# Mutating a nanobody against an EthD family reductase

The target is an EthD family reductase from Actinomycetota.

Target sequence: MSKEPQTFAKWVVIWNLPPDTDVEAWEEWYWGHHVPLAIKMPGQVKYTVSKVEHVMYGAGYYRIAEQFFPDMDTLLASINSPEGKAVADDAGEFVVDLQLLASVETDVALDN

Starting nanobody, numbered sequentially along the chain: EVQLVESGGGLVQAGGSLRLSCVASGIFYGFFKMAWYRQPPGNERDWVATIGSRTIKYADSVKGRFTVSRDNAKNTLYLQMNSLEPEDTATYYCWDEWREIWGQGTLVTVSS

Predicted complex (target, then binder):
Amino acid sequence: MSKEPQTFAKWVVIWNLPPDTDVEAWEEWYWGHHVPLAIKMPGQVKYTVSKVEHVMYGAGYYRIAEQFFPDMDTLLASINSPEGKAVADDAGEFVVDLQLLASVETDVALDN
Amino acid sequence: EVQLVESGGGLVQAGGSLRLSCVASGIFYGFFKMAWYRQPPGNERDWVATIGSRTIKYADSVKGRFTVSRDNAKNTLYLQMNSLEPEDTATYYCWDEWREIWGQGTLVTVSS
């Protein structure tokens, strides 16, 4: 018998690097400073970061970060917490073309 | 949705001071890059000051007289205006550069 699909809230952050960015230095800051701040955001149950390797069509982005929460209220409280505001402030002018999305995610059962 | 609301405008004599506030409300995730603009009567909107995470910049016409600041805990942006001159008369707007939204404006009138 099928079970009701699990849902959760997902905070999605997508960006490009400013022109003339030293990518190696940016990555050292990202992993050494920024990610540790983001880990402290309360209520998240999963946190992944990705690096875009290929743009197949449309607008290109450099990286995607995703943070998963039990529900939208927890997500909204987290991004508005002191920890969430510190993450936003730390990103500051180190990124461009910033996209911020709060979504409801549903696991879709695959065959078998 | 984020809303910006300015306040603190009014009538002041030349040489006087005012402090403007811009409060962010709604679903809000910190300030990234904010600016003050002003629109003198019958003229276009002119840039006044920008505040980012690590930078603050001013138009030449206001340097030394105006100070932009922010209080992230209160979701508030400030513009301290000293040594006001009649040419500072304008409707002042805060601008959230990342979200691309304007406040409704607050009128400042400087009498000679």

Every structure and binding outcome here is a computational prediction, and none comes from an experiment.

## Candidate 1: I56->T, K57->R, R99->G

The nanobody's I56 and K57 lie in CDR2 and R99 in CDR3, and none keeps steady contact with the target. When you put these mutations in, predicted affinity falls, so the start remains the working design. The variant has no reliable docked position. Lost contacts cannot explain this, though a glycine might loosen CDR3.

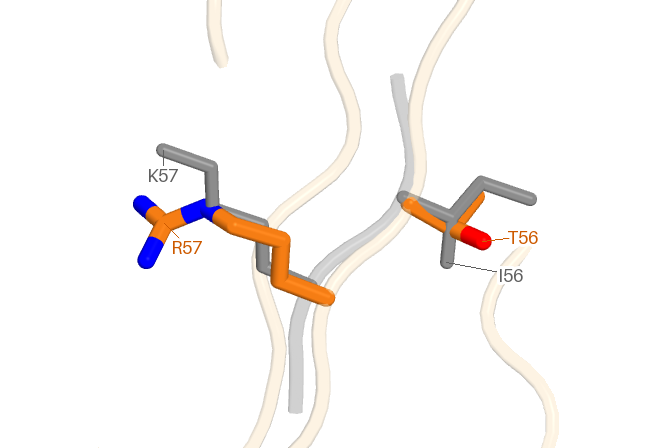
I56->T and K57->R, with old side chains gray and new ones orange; target residues, blue in these close-ups, are too distant to appear. Only one of the repeated predictions is pictured each time, with dashes for its possible hydrogen bonds; the text counts only contacts that most of the models share.

## Candidate 2: Y29->W, F32->L, S53->N

In CDR1, Y29 rests against the target's W11, I79, A88 and L100, and F32 against A88, L98 and L100. In CDR2, S53 hydrogen-bonds to the target's D89 backbone and touches G92. We'd expect this variant to bind more weakly than the working design. It has no convincing placement, perhaps because resizing both aromatics spoils their fit to this hydrophobic patch.

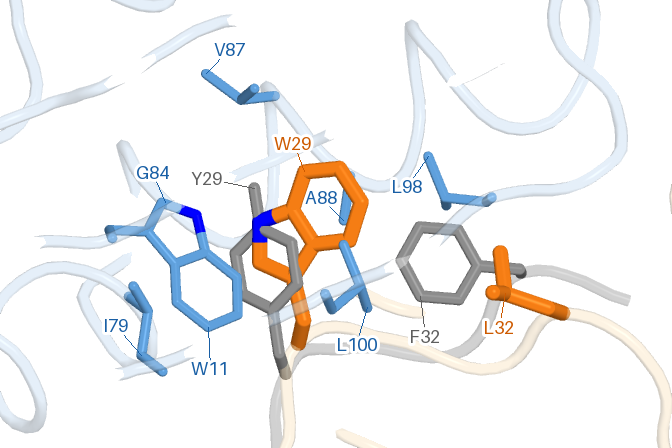
Y29->W and F32->L among target residues W11, I79, A88, L98 and L100.

## Candidate 3: T55->I

T55, in CDR2, hydrogen-bonds to the target's E93. Relative to the working design, T55->I is predicted to bind better, and we carry it forward. Isoleucine gives up that bond and lies against E93, while the nanobody's S53 adds packing and a hydrogen bond with D89, plus a backbone hydrogen bond to E93. Glutamate has a nonpolar stem, and covering it may help seat the loop.

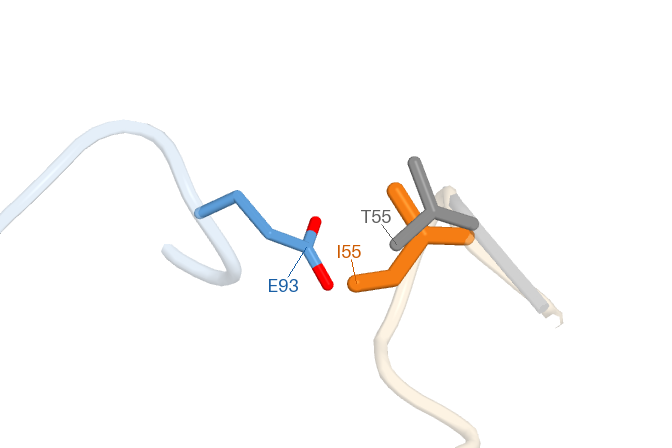
T55->I beside the target's E93.

## Candidate 4: F28->L, Y29->F, G30->V

In CDR1, F28's backbone hydrogen-bonds to the target's N80. Y29 sits on the hydrophobic patch and now also bonds to the target's G84 backbone, while G30 has no lasting contact. With these mutations introduced, the predicted verdict is severe impairment. No trustworthy complex emerges. The missing tyrosine hydroxyl, the smaller residue at 28 or a valine restricting the loop could each contribute.

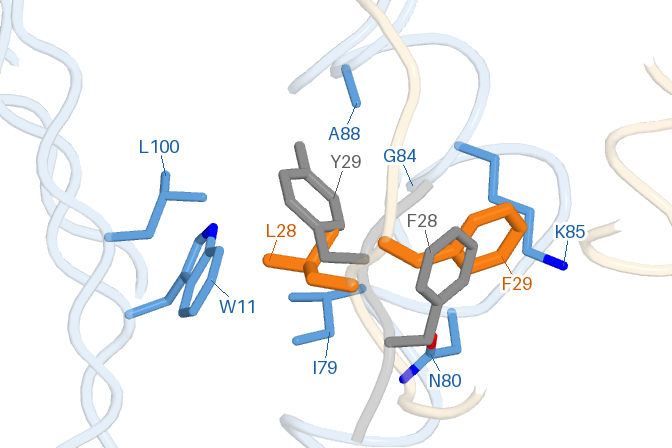
Y29->F and F28->L, laid onto the earlier pose, near target residues W11, I79, N80, G84 and L100.

## Candidate 5: R54->Y

R54, in CDR2, forms a salt bridge with the target's D90, hydrogen-bonds to that residue's backbone and packs against F94. Its own backbone bonds to E93. What we model here is R54->Y, and it appears to impair binding greatly. The variant finds no dependable pose. Tyrosine could plausibly pack against F94, but it brings no positive charge to this acidic stretch, which is the likely problem.

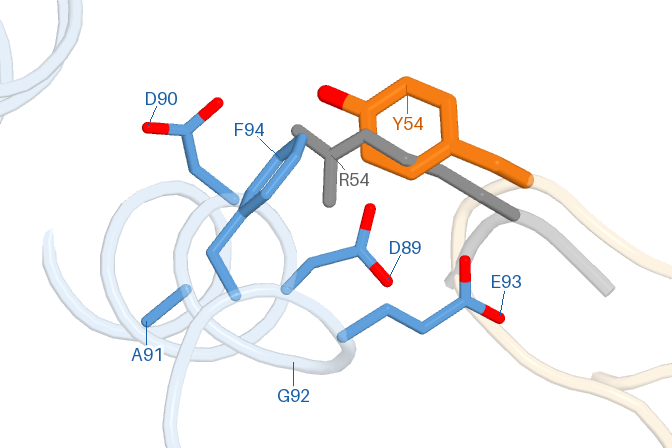
R54->Y near the target's D90, E93 and F94.

## Candidate 6: F32->W, G52->N, S53->K

F32 covers the target's A88, L98 and L100. In CDR2, G52 grazes the target's E93, and S53 hydrogen-bonds to D89 and, through its backbone, E93. When you put these in together, predicted affinity drops sharply. The placement is uncertain. All three residues grow, so crowding is a reasonable guess, though we cannot pin it on any one.

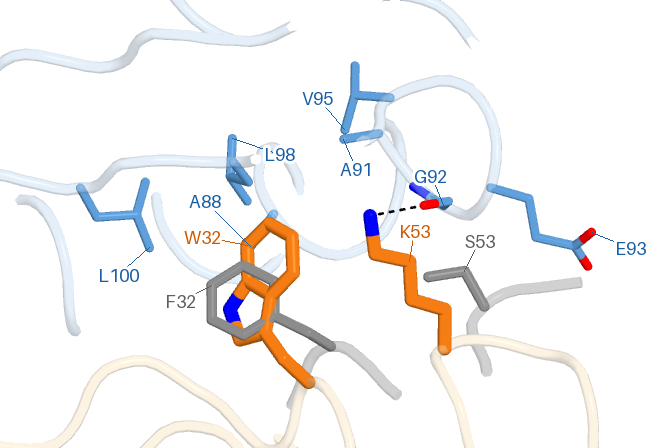
F32->W and S53->K near target residues A88, G92, E93, L98 and L100.

## Candidate 7: W98->H

The nanobody's W98, in CDR3, leans on the target's L98. For W98->H, we'd expect stronger binding than the working design's, and the histidine stays, joining I55. It only brushes the target's V95, and the nanobody's F28 loses its backbone bond to N80. These contacts don't explain the gain; possibly the smaller ring lets the nanobody settle differently.

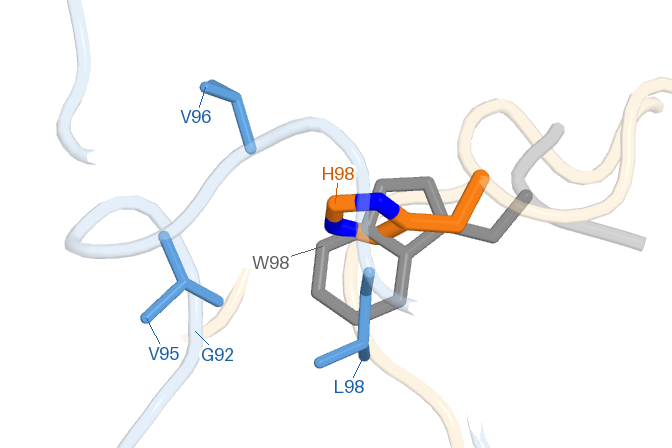
W98->H near the target's G92, V95 and L98.

## Candidate 8: S53->K

S53 packs against the target's D89, hydrogen-bonds to it, and holds E93 through its backbone. Relative to the working design, S53->K alone is predicted to bind worse. Lysine keeps the packing and the E93 bond and gains a salt bridge with D90. The nanobody's Y29 also meets G84, and H98 engages G92 and V95. But serine's hydrogen bonds to D89 are gone, and in this setting the gains apparently don't repay them.

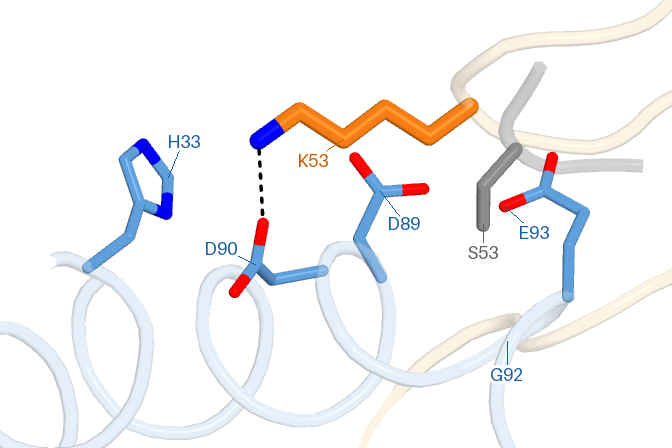
S53->K near the target's H33, D89, D90 and E93.

## Candidate 9: I55->V

The nanobody's I55 lies along the target's E93. If I55->V is introduced, the predicted verdict is a large impairment. Valine, one carbon shorter, hardly reaches E93. Threonine is similarly short and also fared worse than isoleucine, so reach seems to matter, and valine lacks even threonine's hydroxyl to compensate.

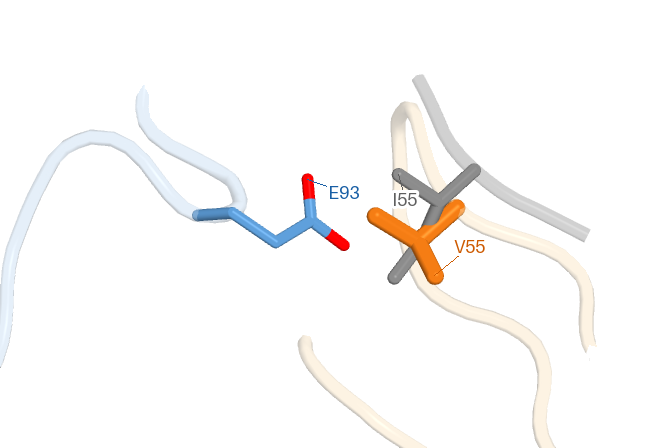
I55->V beside the target's E93.

## Candidate 10: F32->M, G52->A, S53->K

Here F32 still covers the target's A88, L98 and L100, G52 skims E93, and S53 bonds to D89 and E93. Modeled together, these mutations appear to impair binding badly. No credible pose results. Lysine alone still docked, which casts suspicion on the other changes or the combination. Position 52 may have little room for a side chain, but it is not tested alone.

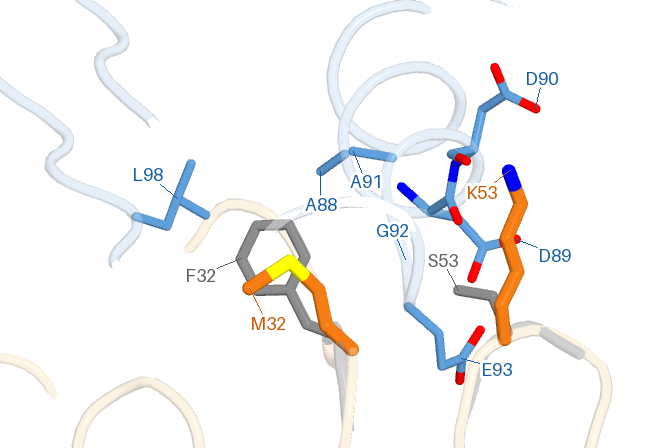
S53->K and F32->M, laid onto the earlier pose, near target residues A88, D89, D90, E93 and L98.

## Candidate 11: S53->L

The nanobody's S53 offers its hydroxyl to the target's D89. When you put leucine there, predicted affinity falls steeply. The complex is no longer well defined. Leucine can supply neither serine's side-chain hydrogen bonds nor lysine's salt bridge, so it probably leaves hydrophobic bulk against carboxylates that need polar partners.

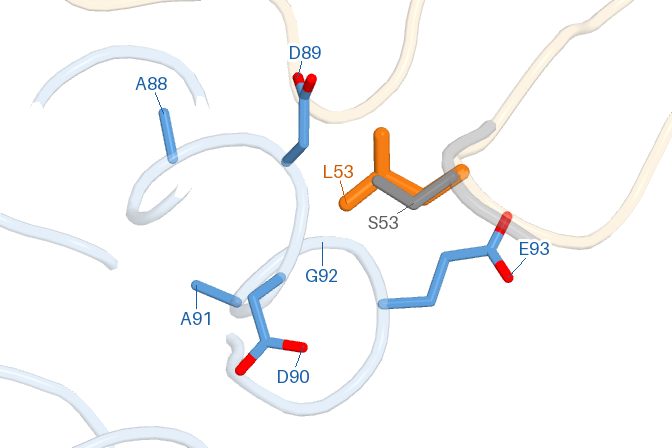
S53->L near the target's D89, D90 and E93.

## Candidate 12: G52->A, S53->P, I55->N

All three positions face the target's E93: G52 grazes it, I55 packs against it, and S53 bonds to it as well as to D89. We'd expect this variant to bind far more weakly than the working design. Its position is unresolved. Proline has neither a hydroxyl nor a backbone NH, and asparagine is more polar than isoleucine, so several supports may fail at once.

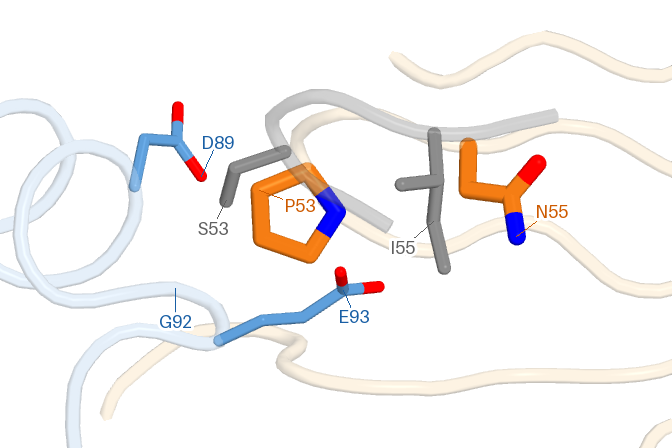
S53->P and I55->N near the target's D89, G92 and E93.

## Candidate 13: Y29->P

In the current model, the nanobody's Y29 has left the hydrophobic patch and only brushes the target's N80 and K85. Relative to the working design, Y29->P is expected to bind about the same, so it is not adopted. Proline just touches N80. The nanobody's S53 trades a hydrogen bond to D89 for one to E93, K33 meets E93, and H98 bonds to the G92 backbone. The tyrosine ring seems dispensable by now.

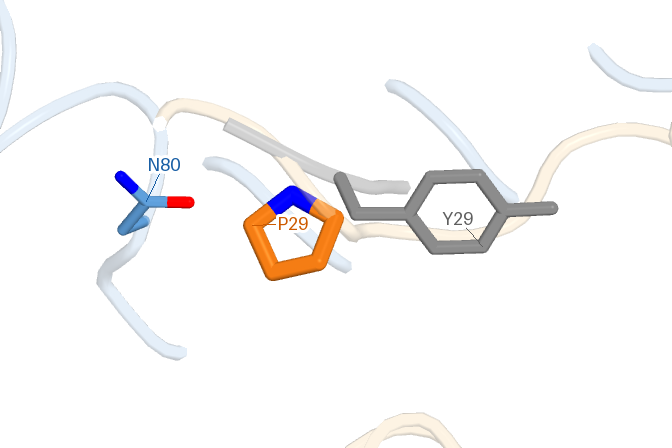
Y29->P beside the target's N80.

## Candidate 14: Y29->D, I55->H, H98->M

Y29 lightly touches the target's N80 and K85, I55 rests on E93, and H98 skims V95. If all three are replaced, the predicted verdict is essentially no change, and the working design stands.

D29 forms a salt bridge with the target's K85, H55 packs against and hydrogen-bonds to E93, and M98 covers G92, V95 and L98. The nanobody's F31 gains a backbone bond with D89, and S53 touches D90. However, S53 loses its hydrogen bonds to D89, and R54 its bond to the D90 backbone. Gains and losses plausibly cancel.

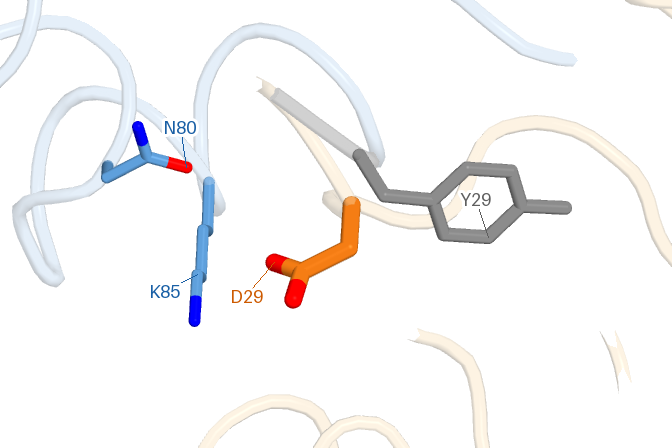
Y29->D near the target's N80 and K85.

## Candidate 15: I27->F, F32->D, S53->D

In CDR1, I27's backbone bonds to the target's N80, and F32 covers A88, L98 and L100. S53 bonds to D89 and E93. What we model is the triple change, and it appears to impair binding heavily. No reliable pose is found. One aspartate would face hydrophobic residues and the other an acidic stretch, so both are chemically suspect.

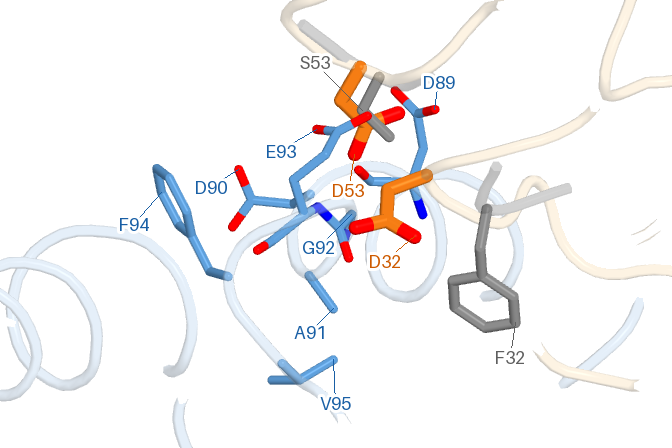
F32->D and S53->D, laid onto the earlier pose, near target residues D89, D90, E93 and V95.

## Candidate 16: Y29->P, F32->M, S53->K

Y29 grazes the target's N80 and K85, F32 sits on A88, L98 and L100, and S53 bonds to D89 and E93. When you put these mutations in, predicted affinity rises greatly, and this becomes the working design.

P29 barely meets N80, and M32 keeps A88 and L98. K53 packs against D89, forms a salt bridge with D90 and keeps the backbone bond to E93. The nanobody's R54 gains packing on E93, I55 a backbone bond to it, and framework N72 a hydrogen bond to D89.

Alone, proline was neutral and lysine unfavorable, and methionine with lysine fared badly alongside G52->A, so the credit goes to the combination. Perhaps the altered CDR1 lets CDR2 sit closer, with N72 replacing serine's hold on D89.

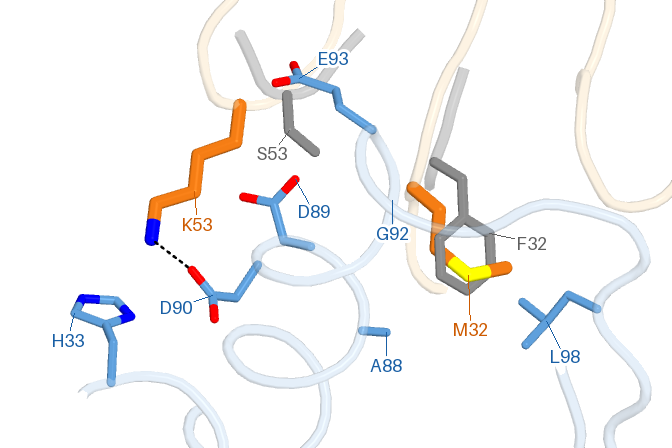
F32->M and S53->K near target residues A88, D89, D90, E93 and L98.

## What the target wants from a binder

The best design carries Y29->P, F32->M, S53->K, T55->I and W98->H. It is predicted to bind far better than the start, with a confidently modeled interface.

Final sequence: EVQLVESGGGLVQAGGSLRLSCVASGIFPGFMKMAWYRQPPGNERDWVATIGKRIIKYADSVKGRFTVSRDNAKNTLYLQMNSLEPEDTATYYCWDEHREIWGQGTLVTVSS

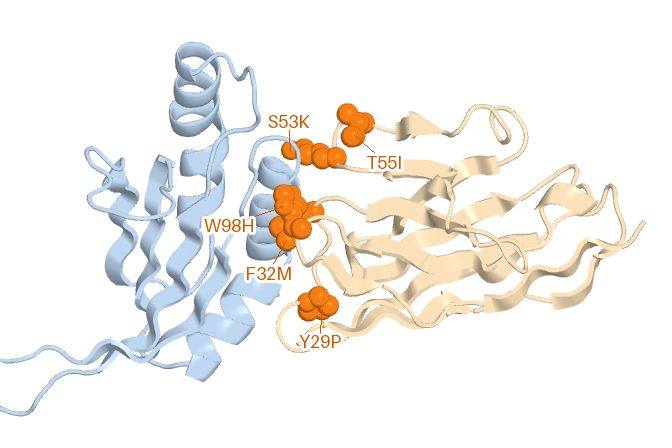
The whole final complex, with the target pale blue, the nanobody pale orange and the side chains that differ from the start as orange spheres.

The predictions favor positive charge facing the target's acidic D89, D90 and E93. The nanobody's R54 ends up forming salt bridges with D90 and E93 while packing on F94. Position 53 suits serine or, together with P29 and M32, lysine. Position 55 needs enough length to lie along E93, as isoleucine does. The framework helps, with R70 and N72 engaging D89, and N72 and N75 engaging K85.

On the hydrophobic surface, the predictions favor nonpolar cover from CDR1. The nanobody's I27 meets L76, M32 meets A88 and L98, and F28 takes over W11, I79 and L100 from the original Y29. In CDR3, histidine is preferred to tryptophan at 98, where it finally touches the target's G92, V95 and L98.

The predictions disfavor tyrosine at 54, leucine at 53 and valine at 55. Replacing G52 and placing aspartate at 32 or 53 also look risky, though those were tried only in combinations.